The target was the retrotransposon gag domain-containing protein from Austropuccinia psidii MF-1.

Target sequence: MKEAAQLKEWPTFTGEGEYDHISFIGTINMLEEDYAIPDELITARLHPLFENAKQWYYGIRQTNGKNTWSWWKQEIITKWANDVWRCKIENAFENSFSDPDKDKTLTWLLKQVERLNALYAEMLQKMVHMKILKKCGCVSEHSLRSRCIEPCSTEEYINALEDIVTRIKIG

Starting binder sequence: SEKKKQLPKDAKTLKRLQKIVAMNAEETEALAADGDNDPEMVRRFQDIVAKMQGLLQAAAILVAELQ

Folding the sequences together gives this model.
């Protein structure tokens, strides 16, 4: 626990890269799995990881208090993985060209995988978050189009998350 | 040289992405096994995973050739 908190492997987040938000989330998820990091340590560690996004972080923290890593993942996705971003990534994947040089082709292939992974991660996070909200009674199937969302307690959110994670085996 | 510096970086990235895609594949299998998930949504996850796996197979061949 203390050793994981001191690791230089913790990523930083600027919000400026094409999929920096996805890479940030993915790296923390791998650290969580590799070192069995408890949720409380992740959320307590977030502050020093934000660079250019510090003001956004402080604004969210001041209005919401203590929250889970799953909740923070959804806030990051909401801010940086909007419809404009999704269209940009899809266009980049579909319209990108490979350089015939093998070295540049390898780099290009890996970048294409990163783009697809970003789309996968965003889709998964939004699906999981919506399932949690439905289980809490915050959103019904009928209310999704009206965007009628009722708040749920932190305990209800955590219980719903644990149930969903057990069934889907997500980190 | 540039080639000398980039290949070790790409080999490291390949290894990381192979782990991520394997985790995604396992997650997608769990989604498919859960009867509560929309089959069309599951197919979208499966399609993306298959594309990533194909691209990674091509990348692995290139890494082997360039080393």
């Amino acid at each position: 626990m203390k050793e994981a908190a001191q690791l230089k492997e913790w990523p930083t987040f600027t919000g400026e890269g094409e999929y920096d938000h996805i890479s940030f989330i993915g790296t923390i998820n791998m650290l969580e799995e590799d070192y069995a990091i408890p949720d409380e340590l992740i959320t307590a560690r977030l502050h020093p990881l934000f660079e250019n996004a510090k003001q956004w972080y402080y604004g969210i923290r001041q209005t919401n208090g203590k929250n889970t890593w799953s909740w923070w993942k959804q806030e990051i996705i909401t801010k940086w993985a909007n419809d404009v971003w999704r269209c940009k990534i899809e266009n980049a994947f579909e319209n990108s060209f490979s350089d015939p040089d093998k070295d540049k082709t390898l780099t290009w292939l890996l970048k294409q995988v990163e783009r697809l992974n970003a789309l996968y991660a965003e889709m998964l996070q939004k699906m999981v978050h919506m399932k949690i909200l439905k289980k809490c009674g915050c959103v019904s199937e009928h209310s999704l189009r009206s965007r009628c969302i009722e708040p749920c307690s932190t305990e209800e959110y955590i219980n719903a998350l644990e149930d969903i994670v057990t069934r889907i085996k997500i980190g | 040289s540039e080639k000398k510096k980039q290949l070790p970086k790409d080999a490291k990235t390949l290894k990381r992405l192979q782990k991520i895609v394997a985790m995604n594949a396992e997650e997608t299998e769990a989604l498919a096994a859960d009867g509560d998930n929309d089959p069309e949504m599951v197919r979208r996850f499966q399609d993306i995973v298959a594309k990533m796996q194909g691209l990674l197979q091509a990348a692995a061949i290139l890494v082997a050739e360039l080393q």

All structures and substitution effects described here were computed, not measured in experiments.

## Step 1: K9E and F45M

With K9E and F45M, the binder ranked about level with the starting design, which remained the template. Position 9 made no lasting target contact with either charge. In helix 2, methionine lay against target Y120, M123, L124 and M127, as phenylalanine had, suggesting that a flexible nonpolar chain could replace the ring.

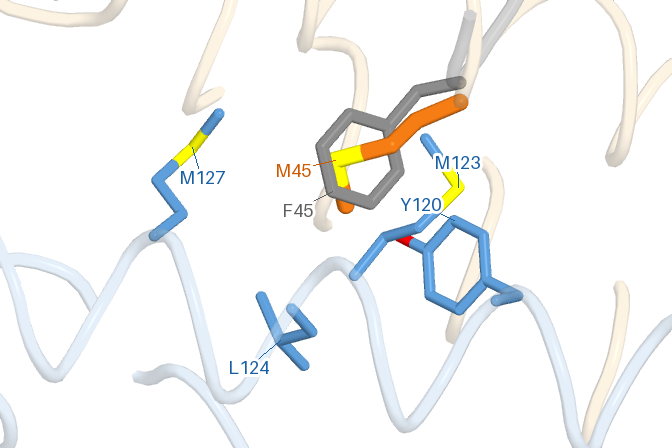
F45M beside target Y120, M123, L124 and M127, with the old side chain gray, the new one orange and target residues blue. Dashes in these pictures mark polar contacts in a single prediction; the text follows the consensus of the predictions, so the two can differ.

## Step 2: L7K, L17G, M23A and E27Q

Combining L7K, L17G, M23A and E27Q left predicted affinity essentially unchanged, and the template was kept. Positions 7 and 23 had contributed little contact. Glycine gave up the helix 1 contacts of L17 with target L110, V113 and E114, while Q27 additionally reached target L124. Gains and losses may have cancelled.

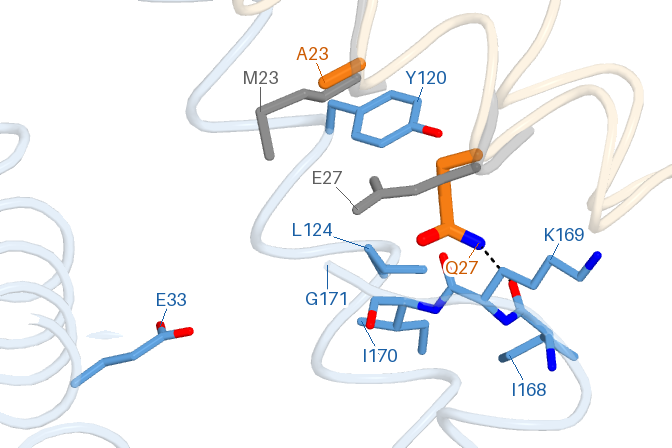
E27Q and M23A with target E33, Y120, L124 and I168 to G171.

## Step 3: K19R, I20Y, D34E and M52Q

Predicted affinity increased with K19R, I20Y, D34E and M52Q, and this variant became the template. In helix 1, R19 formed salt bridges with target E33 and D34, which lysine had not engaged. The larger Y20 rested against target G26, M30 and N117 and hydrogen-bonded to the G26 backbone. Binder E34 paired with target K131 instead of R167. In helix 2, Q52 lost contact with target N117 and Y120 but hydrogen-bonded to the V113 backbone. No single substitution could be credited.

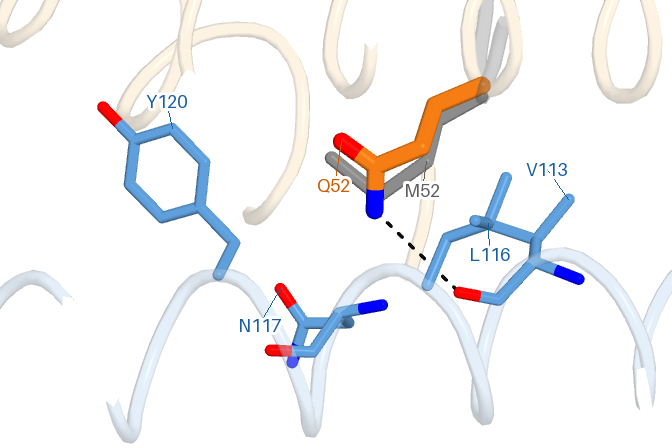
M52Q with target V113, L116, N117 and Y120.

## Step 4: L31R, E34K, I48R and A58S

The set L31R, E34K, I48R and A58S ranked lower and was discarded. R31 lost leucine's contact with target I168, K34 lost the salt bridge to target K131, and S58 touched target V165 instead of L109. R48 gained salt bridges to target E150 and E155 but left L116 and M123. The new ion pairs apparently did not repay these losses.

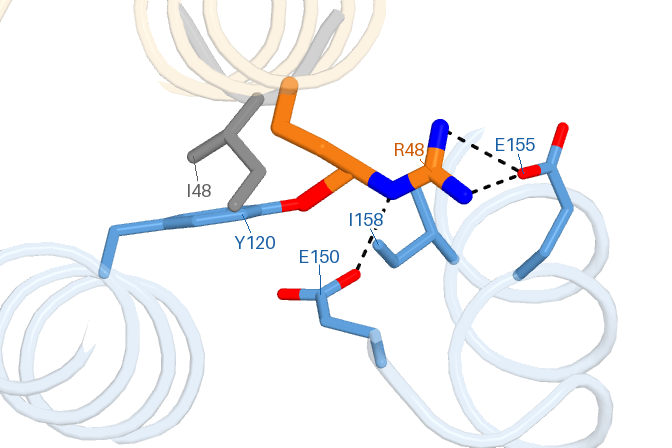
I48R with target Y120, E150, E155 and I158, the old binder superimposed on the new pose.

## Step 5: D10H and E34R

D10H with E34R was expected neither to help nor to hurt, so the template stayed. Histidine preserved aspartate's contacts with target L106, T107 and L110, including the T107 hydrogen bond. R34 gave up the bridge to target K131 and sat near the like-charged R167, though it touched I168. An acid at position 34 thus seemed dispensable.

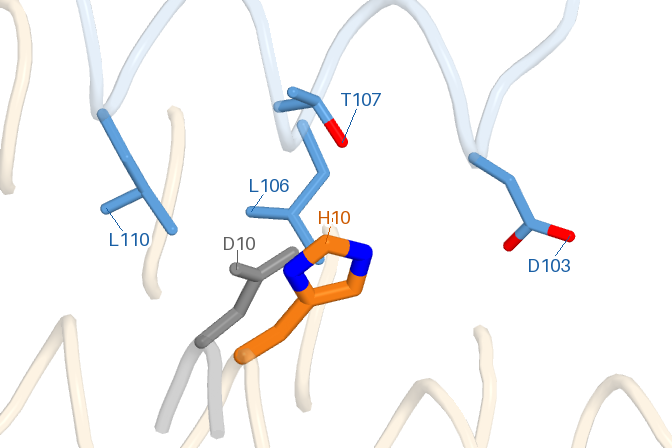
D10H with target D103, L106, T107 and L110.

## Step 6: L17E, F45Y and A59V

A variant carrying L17E, F45Y and A59V was expected to be a far weaker binder and was dropped. It could not be placed reliably, so only the old contacts offered clues. Glutamate would bring a negative charge near target E114, tyrosine would add a hydroxyl to the largely nonpolar patch around M123 and L124, and valine might crowd L109.

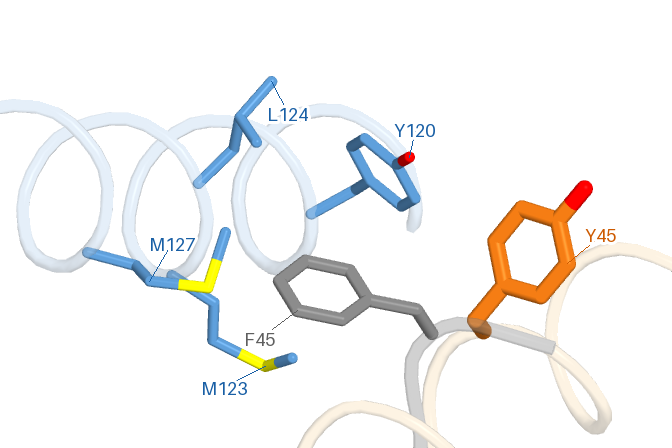
F45Y with target Y120, M123, L124 and M127, the variant overlaid on the template's pose.

## Step 7: T13S, E27D, I48R and Q52M

T13S, E27D, I48R and Q52M together ranked far lower, leaving the template in place. The modelled binding mode was uncertain. T13 had touched target L110, E27 had only grazed the target, and Q52M restored the starting residue while removing a hydrogen-bonding amide. I48R was a plausible culprit, again putting a charge where isoleucine had met target L116, Y120 and M123.

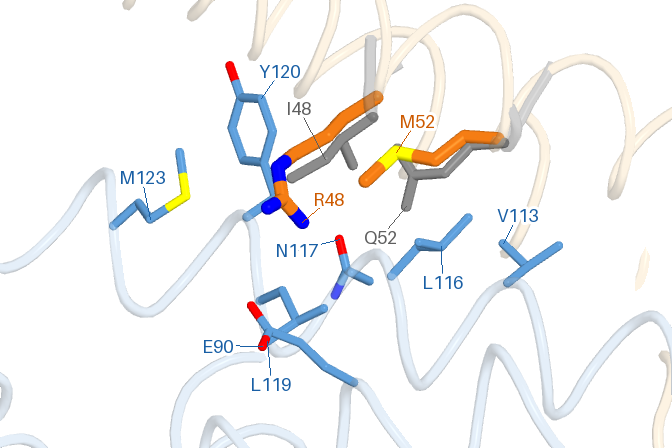
I48R and Q52M with target V113, L116, Y120 and M123, the variant overlaid on the template's pose.

## Step 8: R19K and Y20I

The reversions R19K and Y20I made little difference to the ranking and were not adopted. K19 still touched target M30 and paired with D34, but not E33. I20 retained contact only with target G26, without the hydrogen bond. This hinted that the gain in step 3 owed more to its other substitutions.

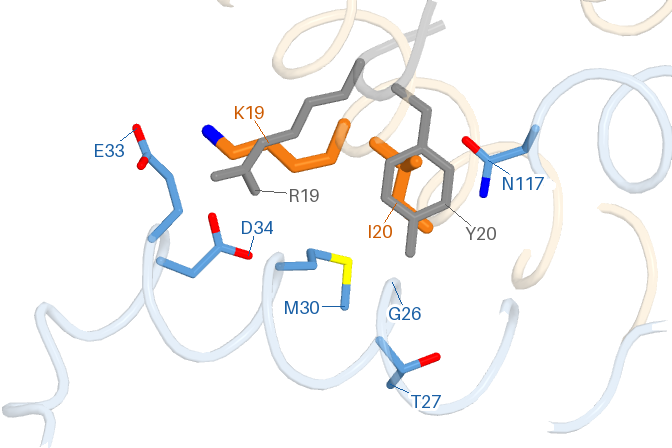
R19K and Y20I with target G26, T27, M30, E33, D34 and N117.

## Step 9: T28V and L31R

The helix 1 pair T28V and L31R was expected to hurt and was rejected. Valine still touched target Y120 but lacked the hydroxyl with which threonine had hydrogen-bonded to it. R31 kept contact with target M127, lost I168 and brought its positive charge close to K131. Either change could explain the decline.

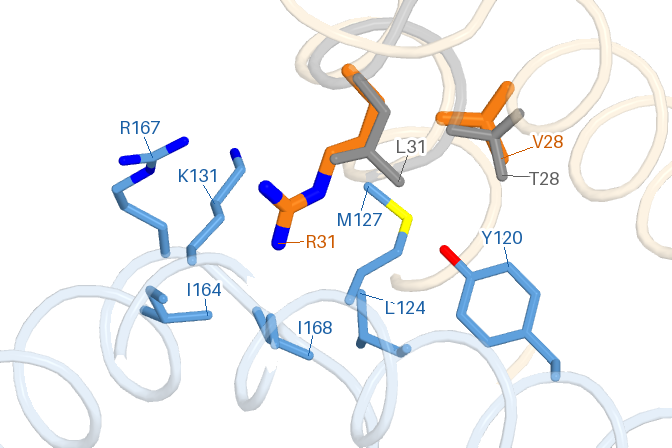
T28V and L31R with target Y120, M127, K131, R167 and I168.

## Step 10: D10F and L55R

Predicted affinity decreased sharply with D10F and L55R, so neither was kept. No trustworthy complex emerged. Phenylalanine could not reproduce the side-chain hydrogen bond to target T107, and arginine would put a charge where L55, in helix 2, had nestled against target Q112 and V113.

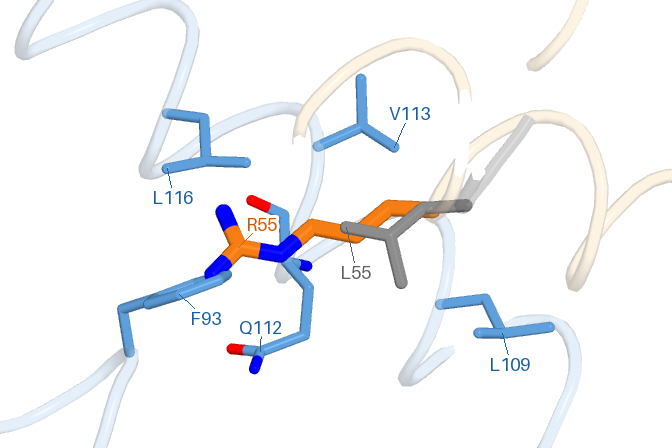
L55R with target F93, L109, Q112, V113 and L116, the variant overlaid on the template's pose.

## Step 11: D10E, T13R and L31E

The combination of D10E, T13R and L31E was superior by the score and became the template. E10 maintained the hydrogen bond to target T107. R13 kept threonine's contact with target L110 and took over the E114 salt bridge from binder R16. E31 lost target I168 but stayed against M127 and paired with K131. Both new bridges suggested a benefit from long side chains that cover a nonpolar residue while reaching an opposite charge.

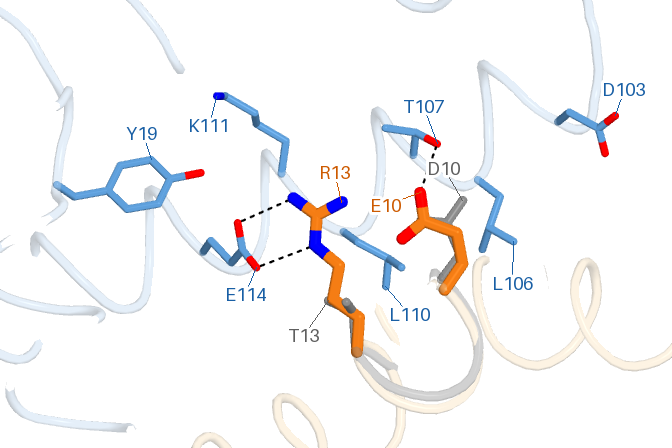
D10E and T13R with target L106, T107, L110 and E114.

## Step 12: R13E, E27M and N37Y

Introducing R13E, E27M and N37Y lowered predicted affinity, and the template was retained. E13 lost contact with target L110 and faced E114 with the same charge, although binder R16 recovered that bridge. M27 added target Y120 to its L124 contact, while loop residue Y37 lost asparagine's marginal touch on target K131. The charge reversal seemed the likeliest cause.

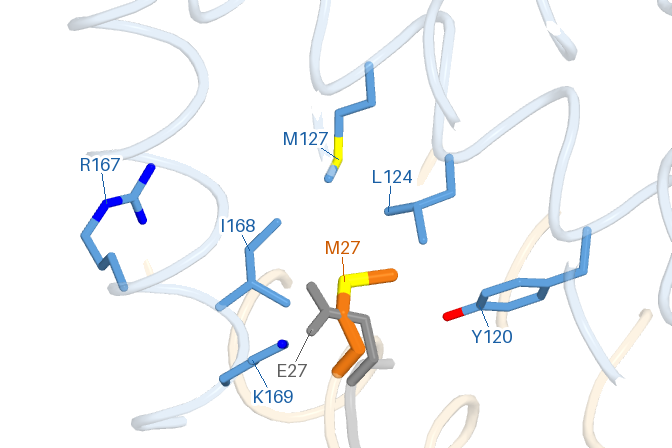
E27M with target Y120, L124, M127 and R167 to K169.

## Step 13: R19Q and E31R

R19Q with E31R was inferior by the score and was set aside. Neutral Q19 lost target M30 and the bridges to E33 and D34. R31 still touched target M127, but attraction to K131 gave way to likely repulsion. Every variant with R31 had ranked lower, though always alongside other substitutions.

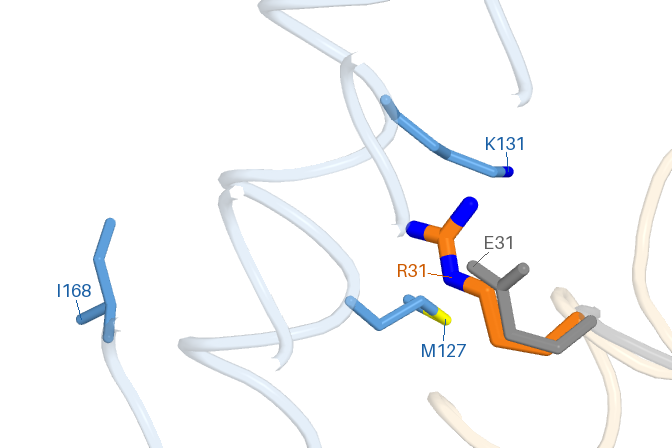
E31R with target M127, K131 and I168.

## Step 14: R13A and L17V

Shortening side chains with R13A and L17V gave a weaker predicted binder, which was not carried forward. A13 only brushed target L110 and could not bridge to E114. V17 retained target L110 and V113 but no longer reached E114. Binder E10 also lost its hydrogen bond to target T107. Since glycine at 17 had been tolerated in step 2, losing R13 may have mattered more.

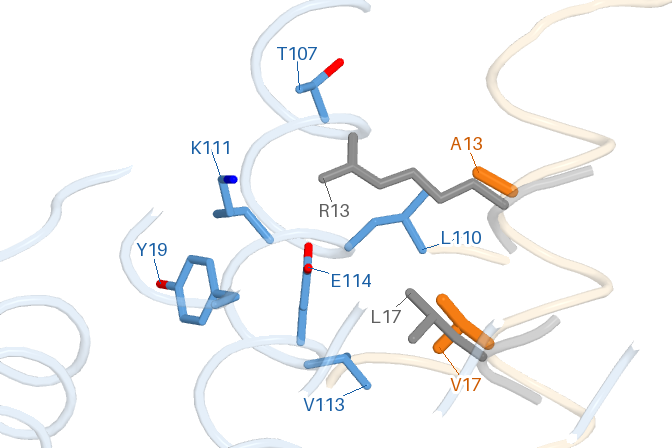
R13A and L17V with target T107, L110, V113 and E114.

## Step 15: L7N and E27Q

With L7N and E27Q the design ranked higher and replaced the template. Loop residue L7 had only skimmed target L106, and asparagine made no persistent contact. Q27 added target I168 to its L124 contact, and nearby binder E31 gained a bridge to target R167. These contacts may explain the gain, but E27Q had also appeared in the neutral step 2 and was never tested alone.

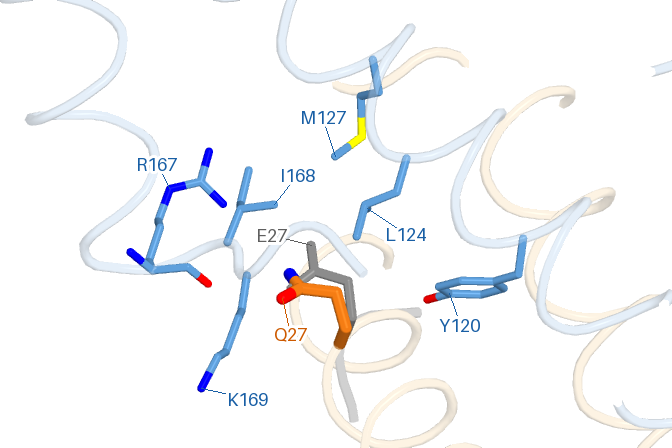
E27Q with target Y120, L124, M127 and R167 to K169.

## Step 16: L17N, F45I and L62S

L17N, F45I and L62S were together expected to hurt greatly, and the template stood. The prediction gave no dependable placement. Polar residues replaced the leucines facing target L110 and V113 (position 17) and K102, T105 and L106 (position 62), while branched isoleucine might fit poorly between target Y120 and M127. Disturbing several nonpolar patches at once was probably too costly.

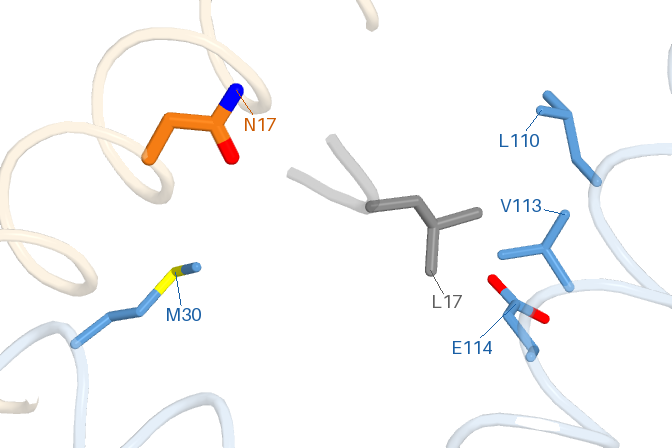
L17N with target M30, L110, V113 and E114, the variant overlaid on the template's pose.

## What the predictions favored

The best design combined steps 3, 11 and 15. It ranked far above the start and had a confidently predicted interface.

Final binder sequence: SEKKKQNPKEAKRLKRLQRYVAMNAEQTEAEAAEGDNDPEMVRRFQDIVAKQQGLLQAAAILVAELQ

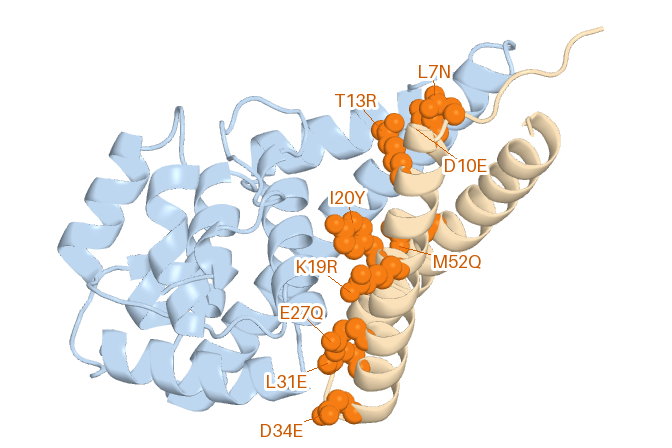
The final complex, with the target pale blue, the binder pale orange and side chains that differ from the start as orange spheres.

The predictions favored nonpolar binder residues along the target surface from L106 to M127: L14 and L17 in helix 1, and M41, F45, I48, L55, A59 and L62 in helix 2. Methionine appeared acceptable at 45. Hydrogen bonds came from binder E10 to target T107, N24 to N117, T28 to Y120, and Q52 to the V113 backbone.

Around this core, the predictions favored complementary charges: arginine at binder position 13 for target E114, arginine or lysine at 19 for the acidic E33 and D34 patch, and glutamate at 31 for K131 and R167. Neutral glutamine suited position 27, while positions 20 and 34 seemed more forgiving.

The predictions argued against like charges at 13 and 31, arginine at 48 or 55, and polar residues at 17 or 62, although each of these lessons came from combined substitutions.